Side-chain recognition in a minibinder designed against KapB

The target is the sporulation phosphorelay system protein KapB: MHVEFIQAKYKTGVYIGELLEKRESEQKGLMKVLAVVKHPTQGDLHQPKQSDVAYFHQRKALAEFEKTWVPLATVTLYKGEVPSYKDSLKTAWQEKYDQLSTKQTPFAQLSIQHLKELRTEYGI

The starting design is a 67-residue minibinder: QSPYSPEELERIIREFRRVLERMKRNGADPEAIEALGDYILYVLEYASPDHARRMAEIYRELMALLQ

The predicted pose of the binder on its target:
Amino acid sequence: MHVEFIQAKYKTGVYIGELLEKRESEQKGLMKVLAVVKHPTQGDLHQPKQSDVAYFHQRKALAEFEKTWVPLATVTLYKGEVPSYKDSLKTAWQEKYDQLSTKQTPFAQLSIQHLKELRTEYGI
Amino acid sequence: QSPYSPEELERIIREFRRVLERMKRNGADPEAIEALGDYILYVLEYASPDHARRMAEIYRELMALLQ
Repeated sequence: MHVEFIQAKYKTGVYIGELLEKRESEQKGLMKVLAVVKHPTQGDLHQPKQSDVAYFHQRKALAEFEKTWVPLATVTLYKGEVPSYKDSLKTAWQEKYDQLSTKQTPFAQLSIQHLKELRTEYGI
Repeated sequence: QSPYSPEELERIIREFRRVLERMKRNGADPEAIEALGDYILYVLEYASPDHARRMAEIYRELMALLQ
């Protein structure tokens, strides 16, 4: 069976794409993005010595046809129809929003604020 | 510009393995498994090819716990 598409993770987001190049020694592959499966997590704090405001970065989903290097360890073969990028982005955004809406933490509230700004930027 | 020396990466990788083996023995919440996975992928971005290969192996074993 010849498989044309992959699913991979990039900085907490999950995408469907084409694997354009594979570098086994560096454990990474070059993916061209076709759809969004899971929207990136907002407000991931990996620089704890900065101010709280500086920790909370807005994270956009990768754009349609954007090429980026993804960890090969996250790459799996994708079988099935590839949804339109815009529909997939809207669904992924909504699922993240809904997940956060069940929480009452300051990070969930701030994440929702950023997601609303991104919704406007995406035009969805 | 890497925030990790090779020595630090060696220590971090050994700690990843140790935590993974503990999770295999005792079980772990899916959220804890995912969090360690995200941290491994974060460090992996800064690793030499040899260190990256070792971290990828740990990551795959860790993700298998979710299966």

The binder meets KapB with its second and third helices. On helix 2, E34 and D38 form salt bridges with target K9, which lies in a strand, while binder L41 rests on target P71 and T74, and binder Y42 on the target loop residue H46. On helix 3, P49 touches target E26, binder A52 and A56 lie against target Q27, and binder Y59 covers target A73 and T74.

All structures here are computed rather than measured, and each outcome is a prediction drawn from the modelled interface. Each variant is made from, and compared with, the best design so far, called the current lead. Replacements always refer to the binder.

1. L44F, in helix 2, is expected to enhance affinity. The leucine has no steady contact with KapB, whereas the phenylalanine lies against target Q27 and P71. Binder L41 also gains contact with target K9, and binder Y42 with target L45. The larger, flat ring probably reaches a surface that leucine cannot, and proline is a good partner for an aromatic face. This variant becomes the current lead.

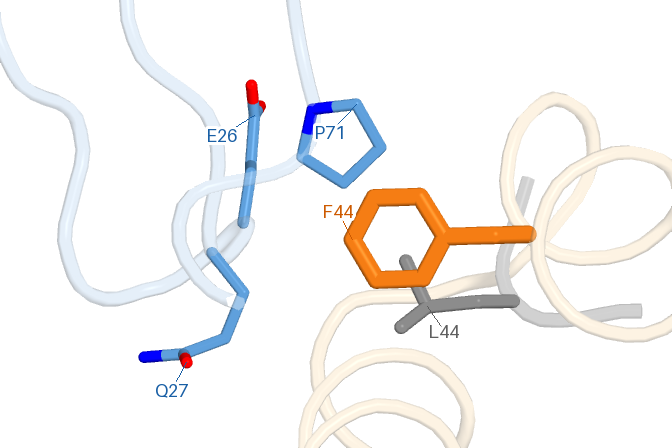
L44F near target E26, Q27 and P71, with the old side chain in gray, the new one in orange and target residues in blue. The close-ups each come from a single predicted structure, whose polar contacts are dashed; the description keeps to bonds found in a majority of the models.

2. With Y4M, in the binder's N-terminal loop, predicted binding is weaker. Neither side chain holds a steady contact with the target, so the contacts do not explain the loss. Y4 stays.

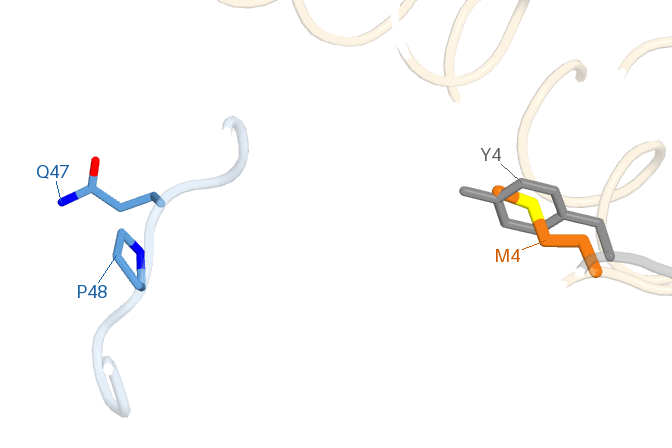
Y4M, shown with target Q47 and P48.

3. F44Y adds a hydroxyl to the ring on helix 2, and the variant is expected to be a weaker binder. The tyrosine still touches target Q27 and P71 and adds a hydrogen bond to the Q27 backbone. However, binder Y39 loses contact with target H46, and binder A56 with target Q27. Accommodating the hydroxyl may shift the binder at a cost that the new bond does not repay. F44 is kept.

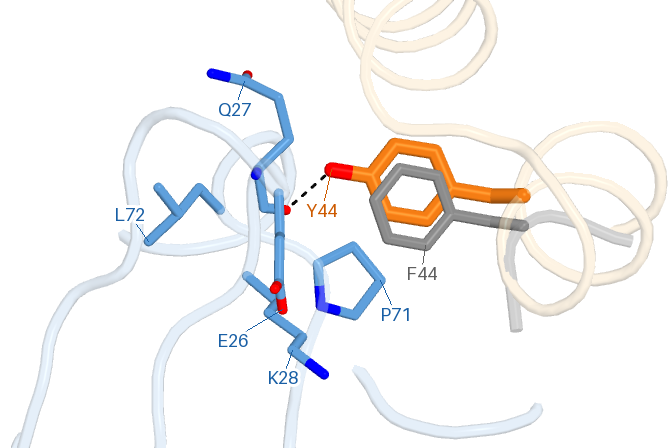
F44Y among target E26, Q27, K28, P71 and L72.

4. P3V, in the N-terminal loop, leaves predicted binding essentially unchanged. Neither proline nor valine engages KapB steadily, which fits a position outside the interface. The current lead retains P3.

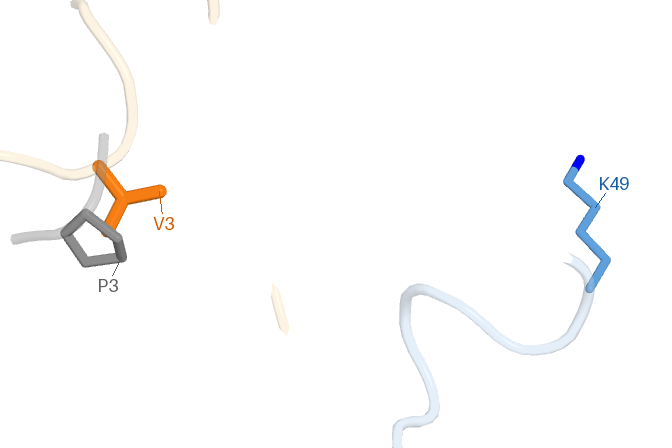
P3V, shown with target K49.

5. The helix 2 replacement E45I is expected to reduce affinity. Glutamate forms a salt bridge with target K11, while isoleucine can only lie against that lysine. The bridge from binder E34 to target K9 also disappears. Nonpolar contact seems a poor substitute for charge pairing on this basic part of KapB, and E45 remains.

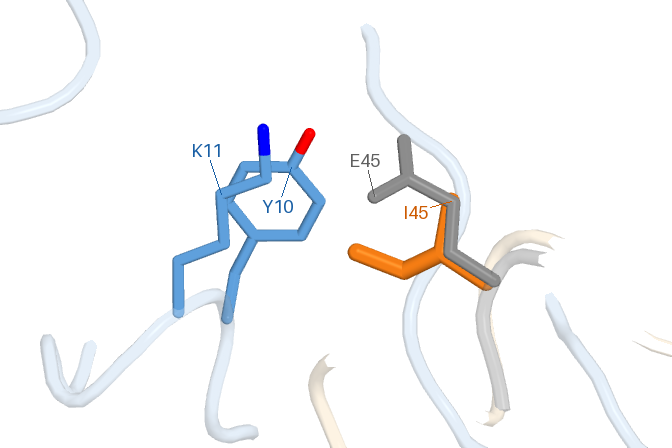
E45I beside target Y10 and K11.

6. Predicted binding is reduced by D38Y, also in helix 2. The aspartate's salt bridge with target K9 gives way to contact between the tyrosine and target T12. Target K9 gains a hydrogen bond from binder Y59 but loses its bridge to binder E34 as well. The lysine appears better served by acidic partners, and D38 is retained.

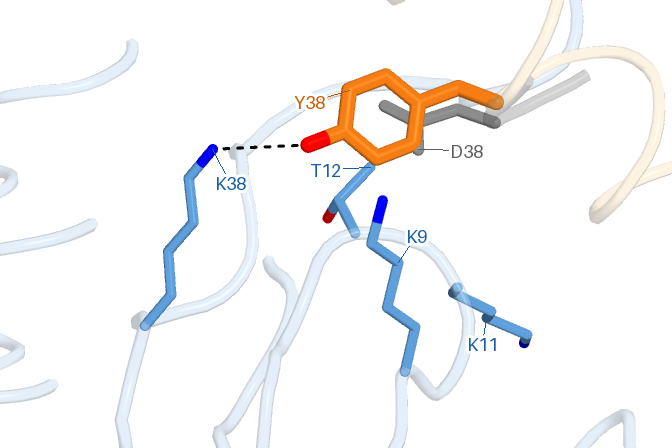
D38Y with target K9, K11, T12 and K38.

7. Y59I, in helix 3, gives weaker predicted binding. Tyrosine spans target A73 and T74, but the shorter, branched isoleucine reaches only A73. Binder M63 picks up contact with target T74, and binder E34 switches its salt bridge from target K9 to target K38. These adjustments apparently fail to make up for the tyrosine, which stays.

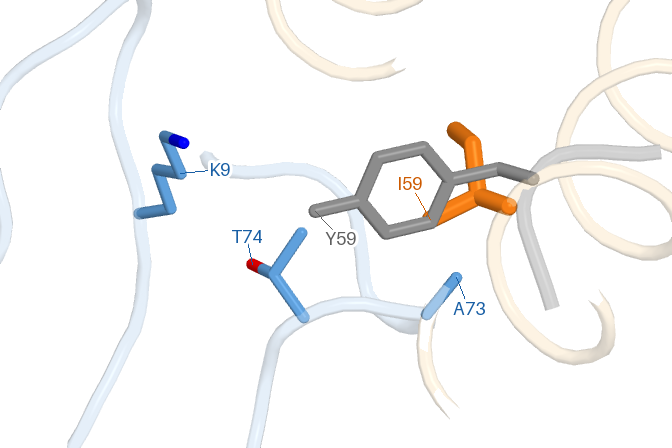
Y59I near target K9, A73 and T74.

8. With R60L, at the next position of helix 3, predicted binding is about the same. Arginine donates a hydrogen bond to target Q27 and touches target A73, and leucine keeps only the latter contact. The bridge between binder E34 and target K9 is also lost. Neither polar interaction seems essential in this setting. The current lead keeps R60.

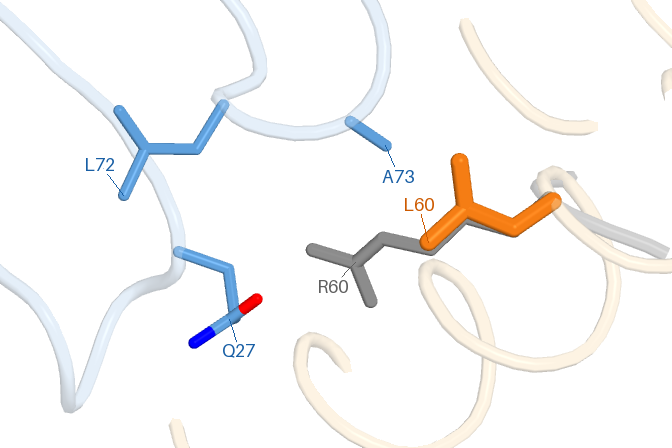
R60L beside target Q27, L72 and A73.

9. The variant carrying Y42D, in helix 2, is expected to be a stronger binder. In the current lead, the tyrosine rests on target L45. Aspartate preserves that contact and adds a hydrogen bond to target H46. Elsewhere, binder E31 forms a salt bridge with target K49, binder A35 meets target P48, and binder A52 meets target E26. A short polar side chain may let helix 2 settle closer to this target loop. D42 is carried forward with F44.

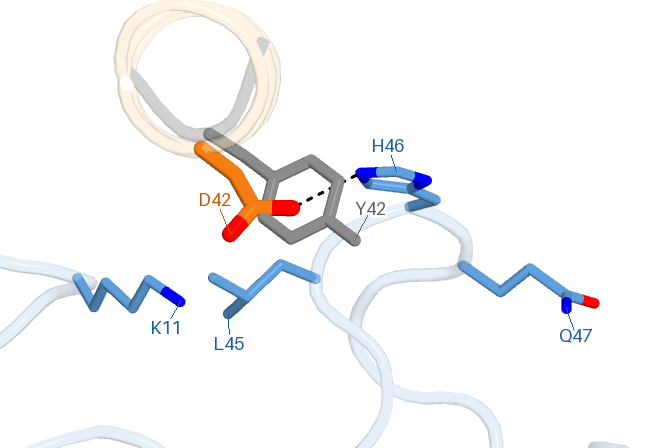
Y42D with target K11, L45, H46 and Q47.

10. Predicted binding is improved by I12L, in helix 1. Neither isomer makes steady contact with KapB, so the interface offers no explanation. An effect on the packing of the binder's own helices is possible but remains a guess. L12 joins the current lead.

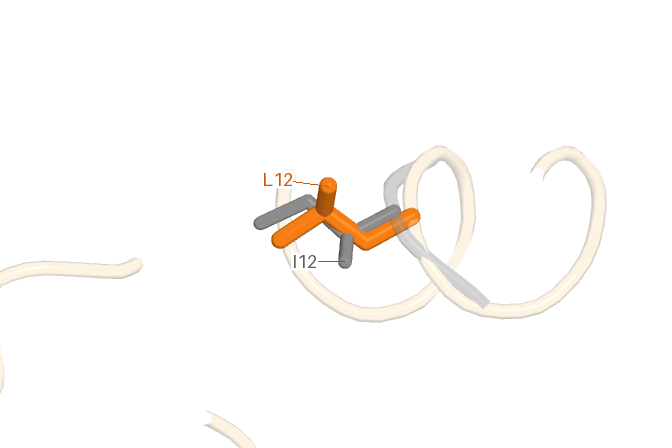
I12L, with no target residue close enough to be drawn.

11. F44R, in helix 2, is expected to reduce affinity sharply. Phenylalanine sits against target Q27 and P71, but the arginine variant cannot be placed reliably on KapB, so its contacts are unknown. Together with the leucine and tyrosine results, this suggests that the site prefers a wholly nonpolar ring and is poorly suited to a flexible, charged chain. F44 stays.

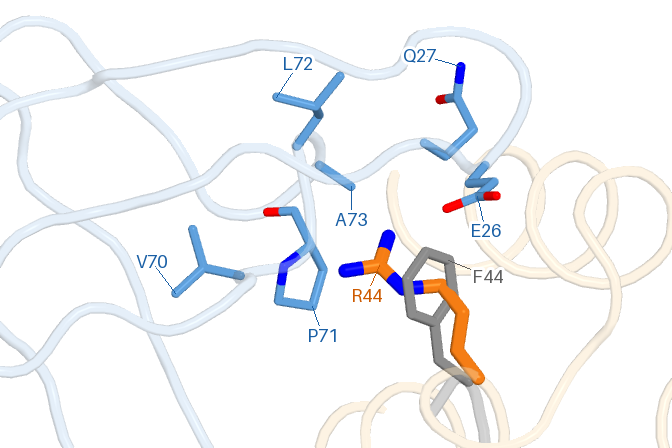
F44R, laid onto the earlier design's pose, with target E26, Q27, V70, P71, L72 and A73.

12. Y59F removes the hydroxyl from the helix 3 tyrosine, and predicted binding is weaker. Both rings cover target A73 and T74, so the contacts leave the difference unexplained. Since isoleucine and phenylalanine each fall short, the hydroxyl may contribute something beyond the ring's reach. Y59 is kept.

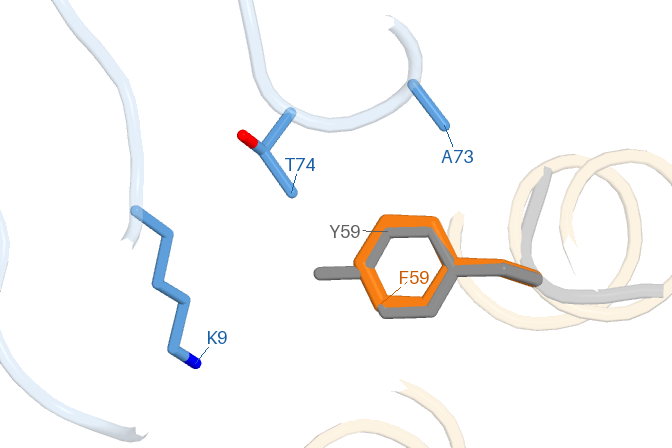
Y59F near target K9, A73 and T74.

13. D38N exchanges an acid on helix 2 for its amide and is expected to reduce affinity. Contact with target T12 persists, but the salt bridge to target K9 becomes a hydrogen bond from a neutral group. A new bridge between binder D42 and target K11 does not offset the change. Because the two side chains are so alike in shape, charge is the likely difference. D38 remains.

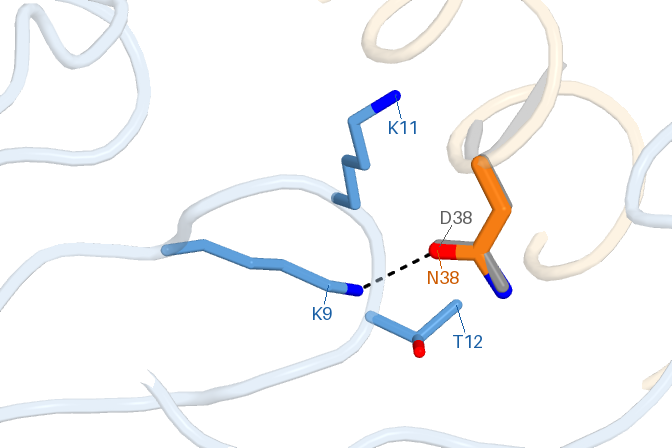
D38N beside target K9, K11 and T12.

14. With A52I, early in helix 3, predicted binding is much weaker. Alanine touches target E26, whereas isoleucine meets target Q27. Helix 2 also loses contacts with the target loop: binder E31 no longer pairs with target K49, binder A35 leaves target P48, and binder D42 leaves target L45. The added bulk may act as a wedge that tilts the whole binder. A52 is retained.

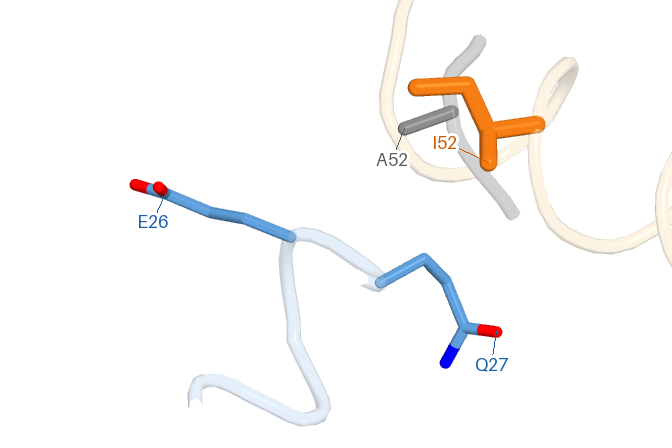
A52I next to target E26 and Q27.

15. The helix 2 variant D38S is expected to be a far weaker binder. Serine keeps neither the salt bridge to target K9 nor the contact with target T12, although binder Y59 gains a hydrogen bond to that lysine. Tyrosine and asparagine also lack the charge but still reach target T12, which may be why they cost less. The current lead keeps D38.

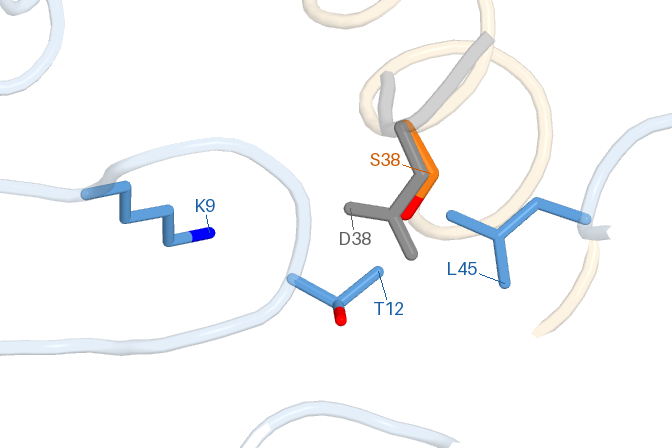
D38S with target K9, T12 and L45.

16. R60E reverses a charge on helix 3, and predicted binding is reduced. Glutamate still touches target A73 but loses the hydrogen bond to target Q27. Leucine gives up the same bond without evident penalty, so the negative charge is the more plausible cause, perhaps because a carboxylate is costly to place against a nonpolar surface. R60 stays.

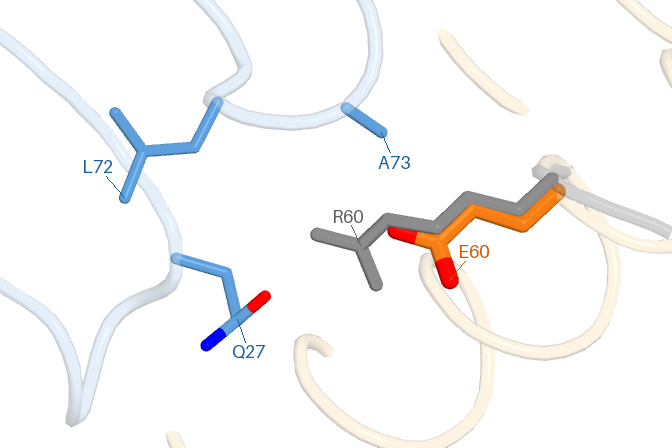
R60E beside target Q27, L72 and A73.

17. With A35D, in helix 2, predicted binding is stronger. Aspartate maintains the alanine's contact with target P48 and adds a salt bridge to target K49, against which binder E31 now also rests. The acid appears to complement the loop's positive charge without disturbing the existing fit. D35 enters the current lead.

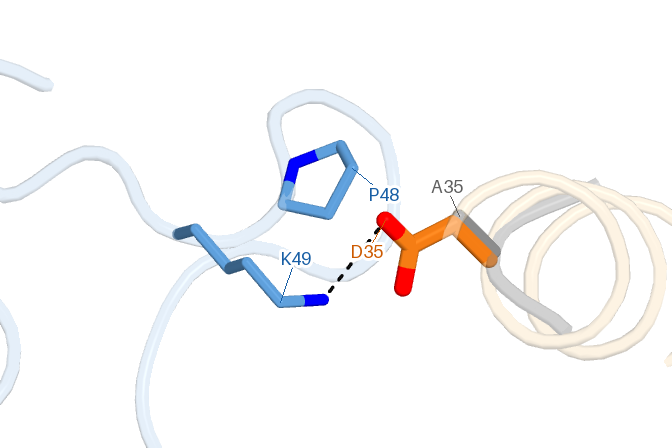
A35D near target P48 and K49.

18. A52H, in helix 3, is expected to reduce affinity greatly. In the current lead, the alanine only grazes target E26 and Q27. Histidine presses against target E26 and hydrogen-bonds to its backbone, while binder P49 gains contact with the same residue and binder E45 gains a hydrogen bond to target Y10. These added contacts do not account for the loss. As with isoleucine, a large side chain may strain the fit where the proteins approach closely. A52 is kept.

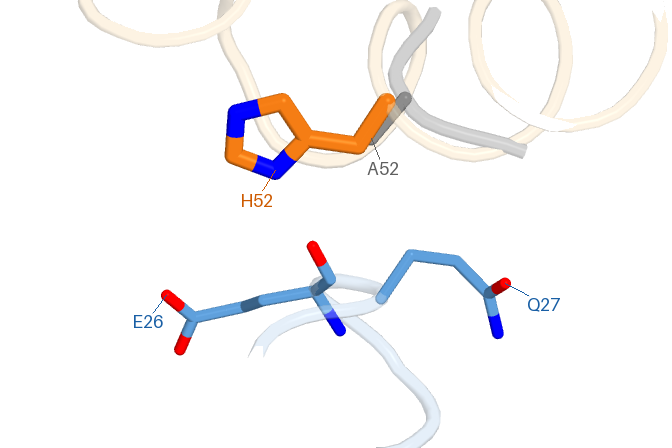
A52H next to target E26 and Q27.

The best design is variant 17, which combines L44F, Y42D, I12L and A35D. Its predicted binding is much stronger than that of the starting design, and its interface is modelled with confidence.

Its sequence is: QSPYSPEELERLIREFRRVLERMKRNGADPEAIEDLGDYILDVFEYASPDHARRMAEIYRELMALLQ

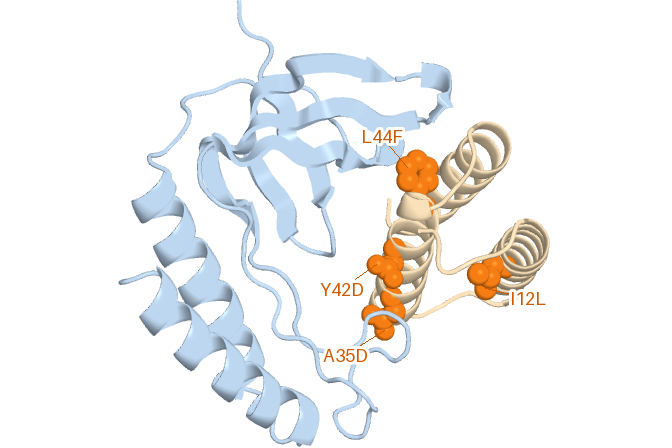
The final complex, with KapB in pale blue, the binder in pale orange and the side chains that differ from the start as orange spheres.

For this face of KapB, the predictions favor a binder with an acidic helix 2. Binder D35 pairs with target K49, binder D38 with target K9, and binder E45 with target K11, while binder D42 hydrogen-bonds to target H46. Beside these polar contacts, the predictions favor phenylalanine at binder position 44, against target Q27 and P71, and tyrosine at binder position 59, across target A73 and T74. Binder L41 and Y39 also lie in the interface, although no variant tests them. Binder position 52 does best as a small alanine, and position 60 accepts arginine or leucine. Away from the interface, binder L12 and Y4 are preferred for reasons the contacts do not reveal.

The predictions argue against neutral side chains at binder positions 38 and 45, a hydroxyl or positive charge at 44, bulk at 52, trimming the tyrosine at 59, and an acid at 60. An added hydrogen bond is not enough to recommend a replacement, and it seems to help only when the rest of the interface keeps its fit.